Q: What is the target?

A: It is a glutaredoxin domain-containing protein from Catonella, possibly just one domain of it. The binder is a nanobody.

Q: The target sequence is MITIYGSAMCPDCQNCKYNFDKYGVEYKFLDVHTNLQYLKEFLYHRDTNPVFDRLKKVYDICYPACIDEDGTVFTDWETYLRNKGLEPVYLA

The starting nanobody is DVQLVESGGGLVQPGGSLRLSCAASGRTGSILGMGWFRQAPGKEREFVVAILWDGSTKDAVSLEGRFTISRDNAKNTVYLQINSLRPEDTAVYYCASSRRDSVYAFREEDFLDYWGQGTLVTVSS

In silico complex, binder last:
Amino acid sequence: MITIYGSAMCPDCQNCKYNFDKYGVEYKFLDVHTNLQYLKEFLYHRDTNPVFDRLKKVYDICYPACIDEDGTVFTDWETYLRNKGLEPVYLA
Amino acid sequence: DVQLVESGGGLVQPGGSLRLSCAASGRTGSILGMGWFRQAPGKEREFVVAILWDGSTKDAVSLEGRFTISRDNAKNTVYLQINSLRPEDTAVYYCASSRRDSVYAFREEDFLDYWGQGTLVTVSS
Repeated sequence: MITIYGSAMCPDCQNCKYNFDKYGVEYKFLDVHTNLQYLKEFLYHRDTNPVFDRLKKVYDICYPACIDEDGTVFTDWETYLRNKGLEPVYLA
Repeated sequence: DVQLVESGGGLVQPGGSLRLSCAASGRTGSILGMGWFRQAPGKEREFVVAILWDGSTKDAVSLEGRFTISRDNAKNTVYLQINSLRPEDTAVYYCASSRRDSVYAFREEDFLDYWGQGTLVTVSS
């Protein structure tokens, strides 16, 4: 089960959830705007994991932050799907 | 893939106004921001203005607010309103899109996923 930090308002988070639902990827979604503990947990990952370093240079919000069961952190959910042979689709 | 098509360029008089359009088609759901660049003859391409999905905008400070971006979400189209045109505004104007949730991504062209072919604006001297 993948843990996802993000916002229900963010289109990239919406597309990530849509694809994970479509392809049967098990996840829980933690909306950081509804709970300050989720926000603190998100900021810990954003501020300590190098996967976000390039994005922070341009002040990207860095949603979604995805944590796999083994503790691997990623934000490029499209590549995650493609590595499984699954093609991303996008909400209109 | 995303395709961006600019339109609305042409010859205008100094002090006039012009509105450029950029229509996006294809996998437009991946776009979080769109913006405008321009390239005058013999110069490097420069940032003009950008808008995100949430309506936030950023323009180039040197353009002193003469360039305004707006978006029609139903048409997947952004517009560039250029006011008080000057001869130095003569350039090819390019539309670009980004998957980043930041107007500041338009500072680095490596974050810009798709580009239009450009539309020429000529301001007579």

Where does it sit?

A: Its site includes the target's loop and helix residues from M9 to N15, a stretch from R54 to I61, and E78 and Y90. Numbering runs sequentially along each chain, with no antibody scheme. All structures and binding effects here come from prediction, and none is measured. Each design is compared with the incumbent, the best so far.

Q: The first change is S30T in the binder's CDR1, where serine rests against the target's Y90. What happens?

A: The predicted effect is neutral, so the starting design stays. Threonine also meets Y90, and its extra methyl group seems to add little.

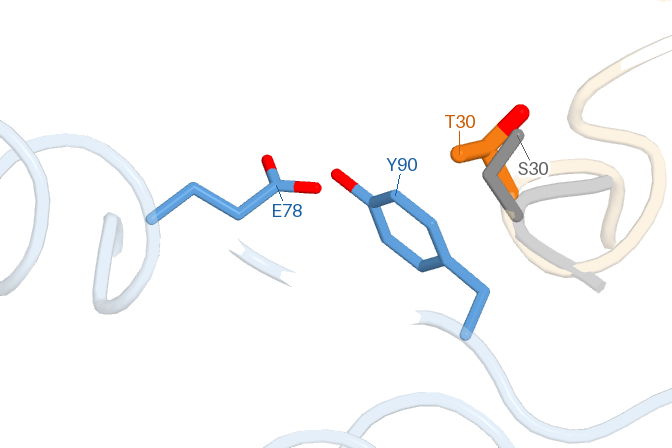
S30T beside target E78 and Y90, with the old side chain gray, the new one orange and target residues blue. Here and below, any dashes link polar atoms that lie close in one sampled model; the text counts only contacts that most of the models share.

Q: R99, in CDR3, forms a salt bridge with the target's E78. What does R99H do?

A: Predicted binding is about the same, and the change is dropped. Histidine makes no lasting target contact, while the binder's F111 gains one with target L55. The salt bridge looks dispensable, perhaps because water competes for both charges.

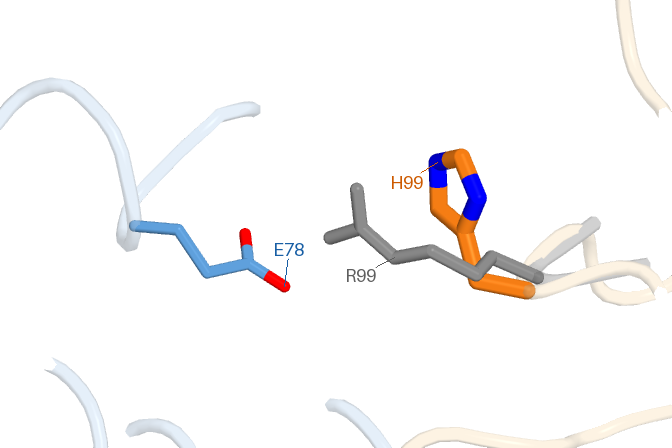
R99H with target E78.

Q: A105 in CDR3 only grazes the target's V58. How does A105L fare?

A: It is predicted to bind far more weakly and is discarded. No reliable binding arrangement emerges, so there are no new contacts to read. Leucine may be too large for the space beside V58.

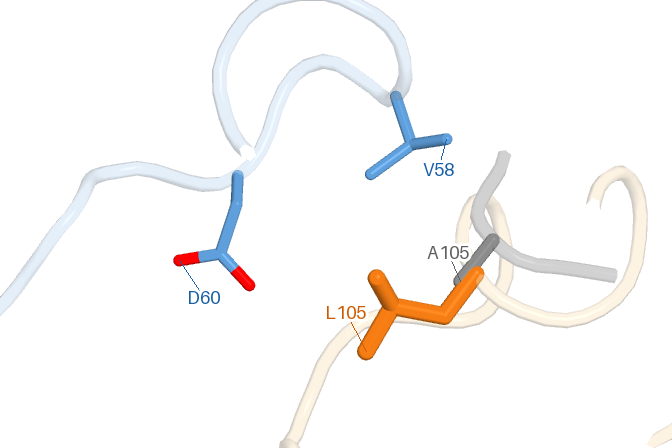
A105L with target V58 and D60.

Q: In CDR3, D101 lies against target I61, and its backbone hydrogen-bonds to target D60. What about D101N?

A: The predicted effect is positive, and this design becomes the incumbent. Asparagine keeps both interactions. It has nearly the shape of aspartate without the charge, so the likely benefit is less repulsion from the acidic D60.

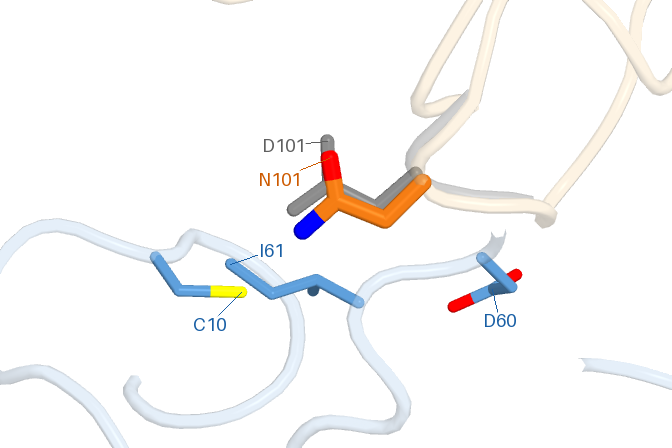
D101N with target C10, D60 and I61.

Q: With N101 in place, the binder's A105 sits against target V58. What comes of A105V?

A: This design is predicted to bind more weakly, so alanine stays. Valine still touches V58, and the binder's F111 gains target L55. However, the binder's G29 loses its backbone hydrogen bond to target N15, and its W53 loses target M9 and C10. As with leucine, added bulk is the probable problem, here perhaps shifting the whole nanobody.

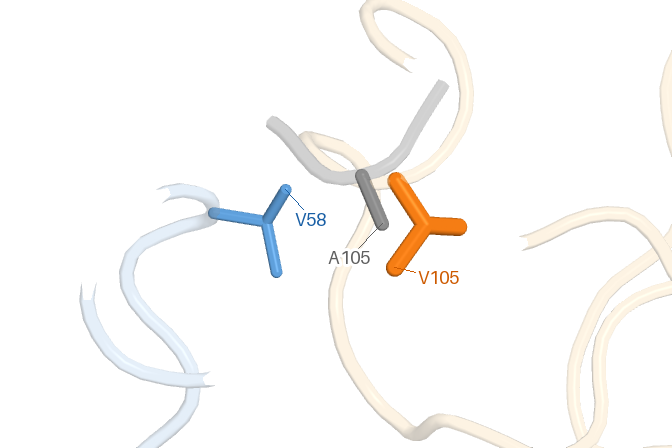
A105V with target V58.

Q: G29A/F111L changes the CDR1 glycine whose backbone bonds to target N15, and the CDR3 phenylalanine lying on target R54 and V58. What is the result?

A: The predicted effect is strongly negative, and neither change is kept. The complex cannot be modelled with confidence. Alanine restricts backbone shapes that glycine allows, and leucine lacks a flat ring, but this pair alone cannot apportion the loss.

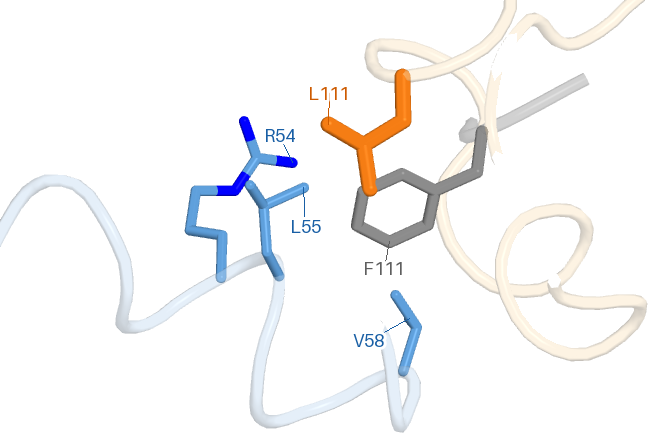
F111L, one of the paired changes, with target R54, L55 and V58.

Q: And F111L by itself, at that same contact with R54 and V58?

A: It is predicted to bind more weakly than the incumbent, so F111 remains. Leucine reaches both residues, though the binder's W53 loses target M9. An aromatic face probably covers valine and the long arginine side chain better. The loss is milder than the pair's, suggesting that G29A adds harm, at least alongside F111L.

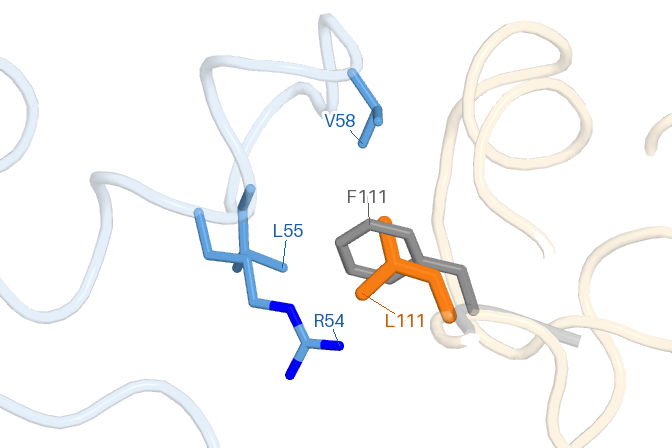
F111L alone, with target R54, L55 and V58.

Q: L32 in CDR1 touches target P11, and W53 in CDR2 covers target M9, C10 and P11. How does L32D/W53F do?

A: Much weaker binding is predicted, with no dependable placement of the nanobody, and the pair is dropped. Aspartate would put a charge against a nonpolar patch and near target D12, while phenylalanine offers less surface than tryptophan. Either or both could be responsible.

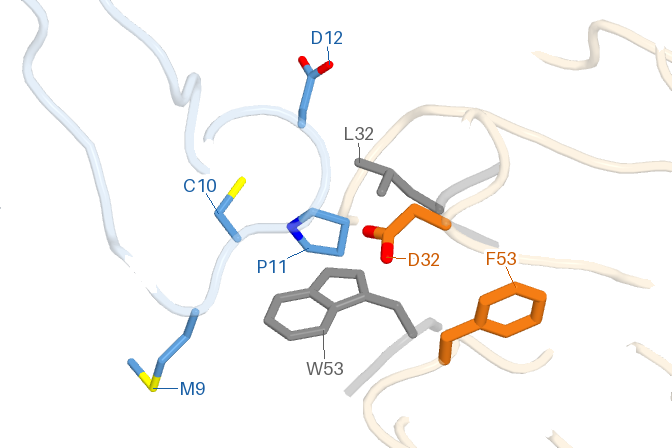
L32D/W53F with target M9, C10, P11 and D12.

Q: R100 in CDR3 lies along target L55 and D60, forming a salt bridge with the latter. What follows from R100Q?

A: The predicted effect is negligible, and the incumbent stands. Glutamine only brushes L55 and D60, and the binder's A105 loses target V58. This salt bridge, too, apparently contributes little on balance.

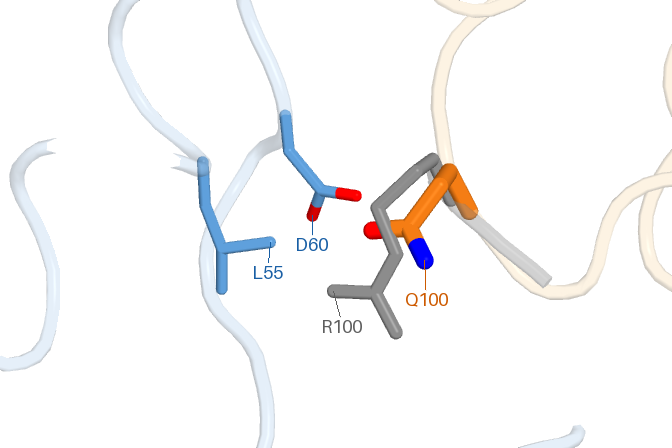
R100Q with target L55 and D60.

Q: S102 in CDR3 hydrogen-bonds to the backbone of target V58. What does S102L bring?

A: The design is predicted to bind far more weakly, so serine is retained. No trustworthy complex results. Leucine's side chain cannot form that hydrogen bond and probably crowds a spot where the chains come close.

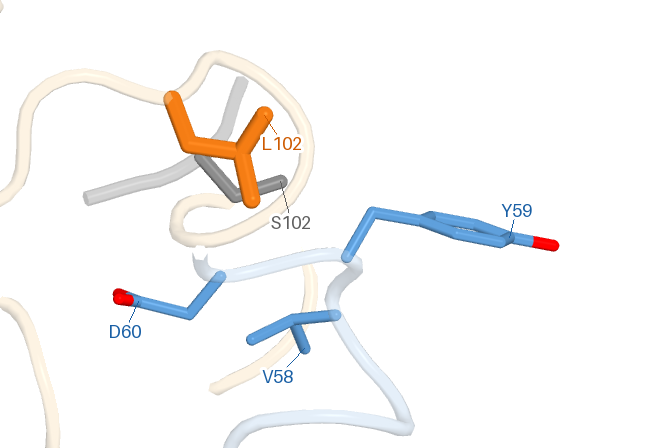
S102L with target V58, Y59 and D60.

Q: D110 in CDR3 has only glancing contact with target R54. What about D110S?

A: Predicted binding hardly moves, and the change is not adopted. Serine hydrogen-bonds to R54, but the binder's E108 loses contact with target V58. The gain and loss may cancel.

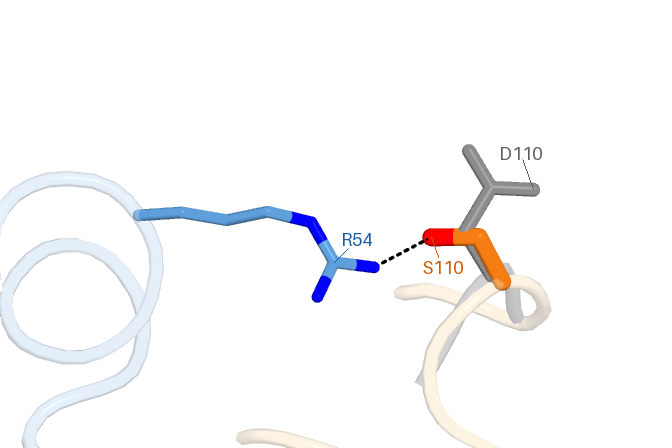
D110S with target R54.

Q: Y104 in CDR3 leans on target Y59. What is the effect of Y104F?

A: The predicted effect is negative, and tyrosine stays. Phenylalanine touches both V58 and Y59, but the binder's N101 loses target I61 and its A105 loses V58. Removing the hydroxyl may alter how the loop sits, although no hydrogen bond from it to the target accounts for this.

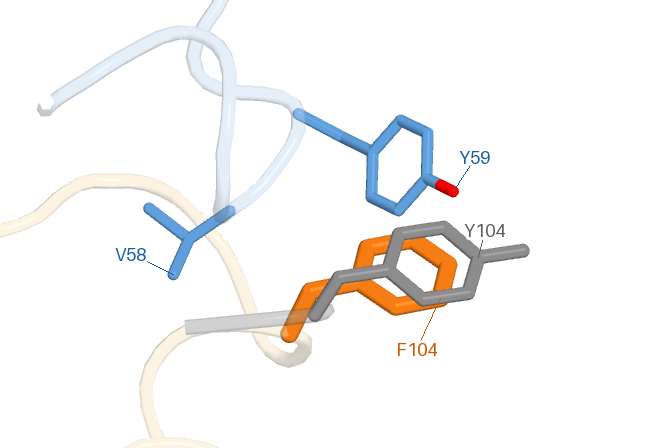
Y104F with target V58 and Y59.

Q: R27 in CDR1 is close to the target's like-charged R82 and forms a salt bridge with target E87. How does R27P fare?

A: It is predicted to bind about as tightly as the incumbent and is set aside. Proline just skims target Y90. A repulsion and an attraction disappear together, possibly offsetting each other.

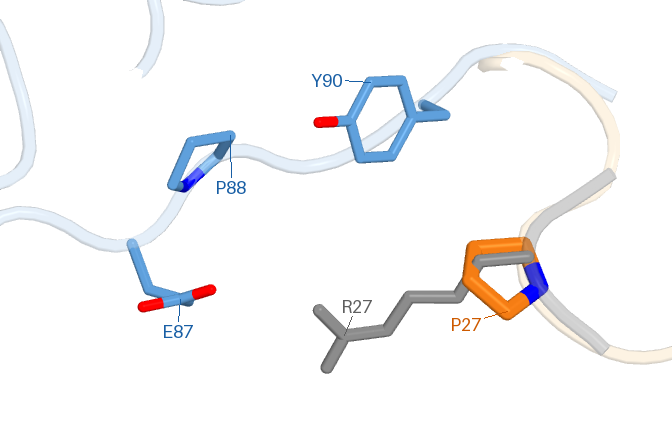
R27P with target E87, P88 and Y90.

Q: R100P/A105T replaces the binder's arginine at target L55 and D60, and its alanine at target V58. What is predicted?

A: A large negative effect is predicted, and both changes are dropped. The nanobody's position is left uncertain. Proline could distort CDR3, and threonine is branched like the valine that fares poorly at 105, but neither is tested alone.

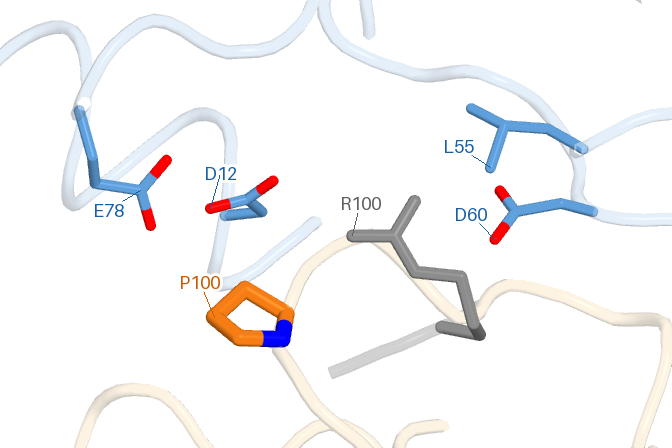
R100P, with the variant overlaid on the earlier design's pose, beside target D12, L55, D60 and E78.

Q: What does R99N do, replacing the binder's salt bridge partner for target E78?

A: The predicted effect is again neutral at this position, so R99 stays. Asparagine, like histidine, has no persistent target contact, which strengthens the inference that the bridge is optional.

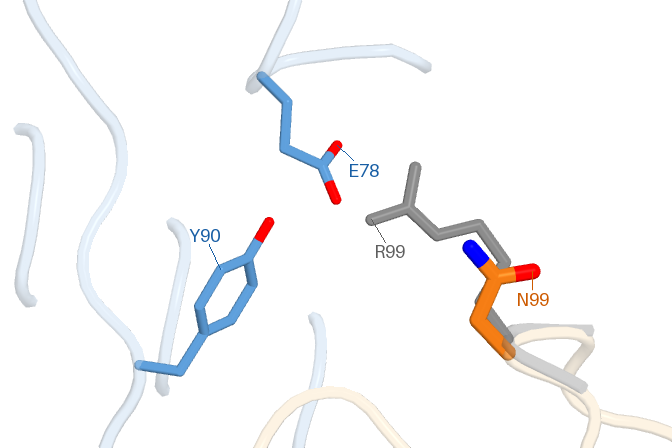
R99N with target E78 and Y90.

Q: R100Y/R107E changes the CDR3 arginine at target L55 and D60, plus another that makes no regular target contact. How does it compare?

A: It is predicted to bind more tightly and becomes the incumbent, carrying N101 along. Y100 rests on L55 without the D60 salt bridge, and E107 still has no settled contact. An aromatic ring may suit the nonpolar leucine, but the charge reversal at 107 could act indirectly, so the credit belongs to the pair.

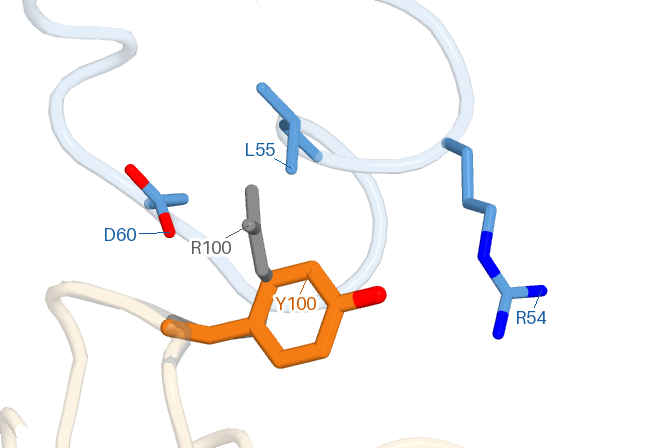
R100Y with target R54, L55 and D60.

Q: In this incumbent, the binder's Y104 still meets target Y59. What about Y104W?

A: Little difference in binding is predicted, and Y104 is kept. Tryptophan also lies against Y59. Unlike phenylalanine, it shares with tyrosine a polar group on an aromatic side chain, which might be why it is tolerated.

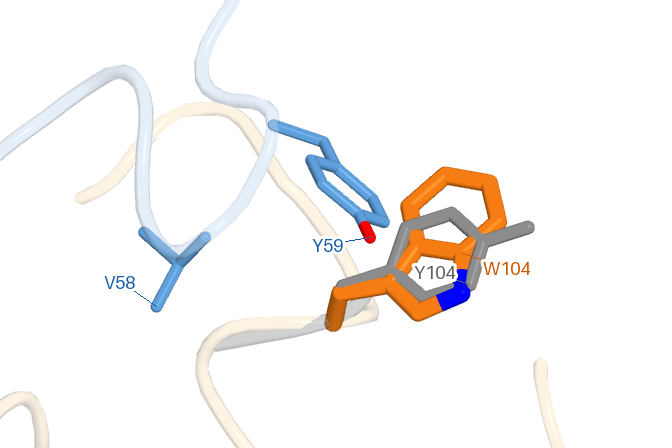
Y104W with target V58 and Y59.

Q: L32K/W53V alters the binder's leucine at target P11 and its tryptophan over M9, C10 and P11. What happens?

A: Weaker binding is predicted, so the incumbent holds. K32 forms a salt bridge with target D12, while V53 reaches only P11. The binder's Y100 gains a hydrogen bond to target R54, and both Y100 and S102 gain contact with V58. Meanwhile the binder's G29, S30 and N101 lose target N15, Y90 and I61, respectively. The new interactions seemingly cannot repay the lost coverage, though the two changes cannot be separated.

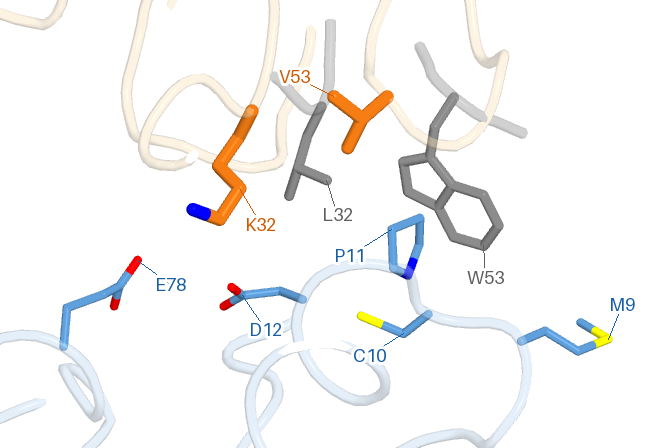
L32K/W53V with target M9, C10, P11, D12 and E78.

Q: The binder's R27 still sits near target R82 and pairs with E87. What does R27D do?

A: The predicted effect is positive, making this the incumbent. D27 lies against target Y90, and the binder's Y100 gains a hydrogen bond to target R54. Since proline also removes the positive charge without benefit, relief of repulsion seems insufficient. A negative charge near R82 or the firmer Y90 contact may help, though no salt bridge to R82 appears.

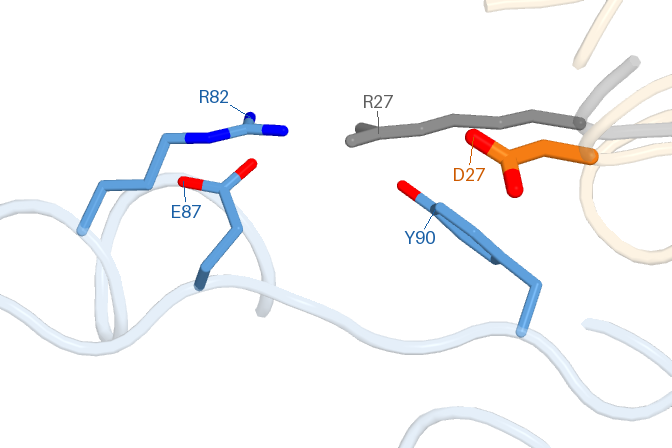
R27D with target R82, E87 and Y90.

Q: Which design is best overall?

A: It carries R27D/R100Y/D101N/R107E. It is predicted to bind far more tightly than the starting nanobody, with a confidently modelled interface. Its sequence is DVQLVESGGGLVQPGGSLRLSCAASGDTGSILGMGWFRQAPGKEREFVVAILWDGSTKDAVSLEGRFTISRDNAKNTVYLQINSLRPEDTAVYYCASSRYNSVYAFEEEDFLDYWGQGTLVTVSS

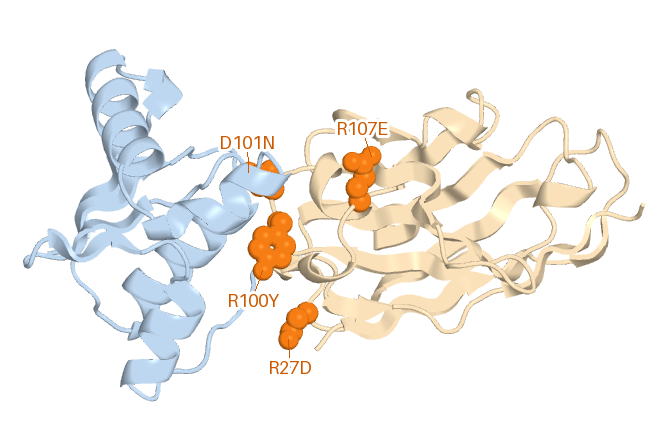
The final complex, with the target pale blue, the binder pale orange and side chains differing from the start as orange spheres.

Q: What does this target want from a binder?

A: The predictions favor a close fit at two patches. Around target V58, CDR3 does best with a small hydrogen-bonding serine at 102, a small alanine at 105, an aromatic phenylalanine at 111, and tyrosine or tryptophan at 104. Over target M9, C10 and P11, they favor keeping the nonpolar L32 and broad W53, judged only as a pair, with the flexible G29 nearby at target N15.

They also favor neutral asparagine at 101 beside target D60, aspartate at 27 by target Y90, and Y100 on target L55 together with E107. The starting salt bridges from binder positions 99 and 100 appear expendable. The things to avoid are bulk at 102 or 105, a negative charge at 101, phenylalanine at 104, losing the ring at 111, and trading the nonpolar cover at 32 and 53 for a charge and a smaller side chain.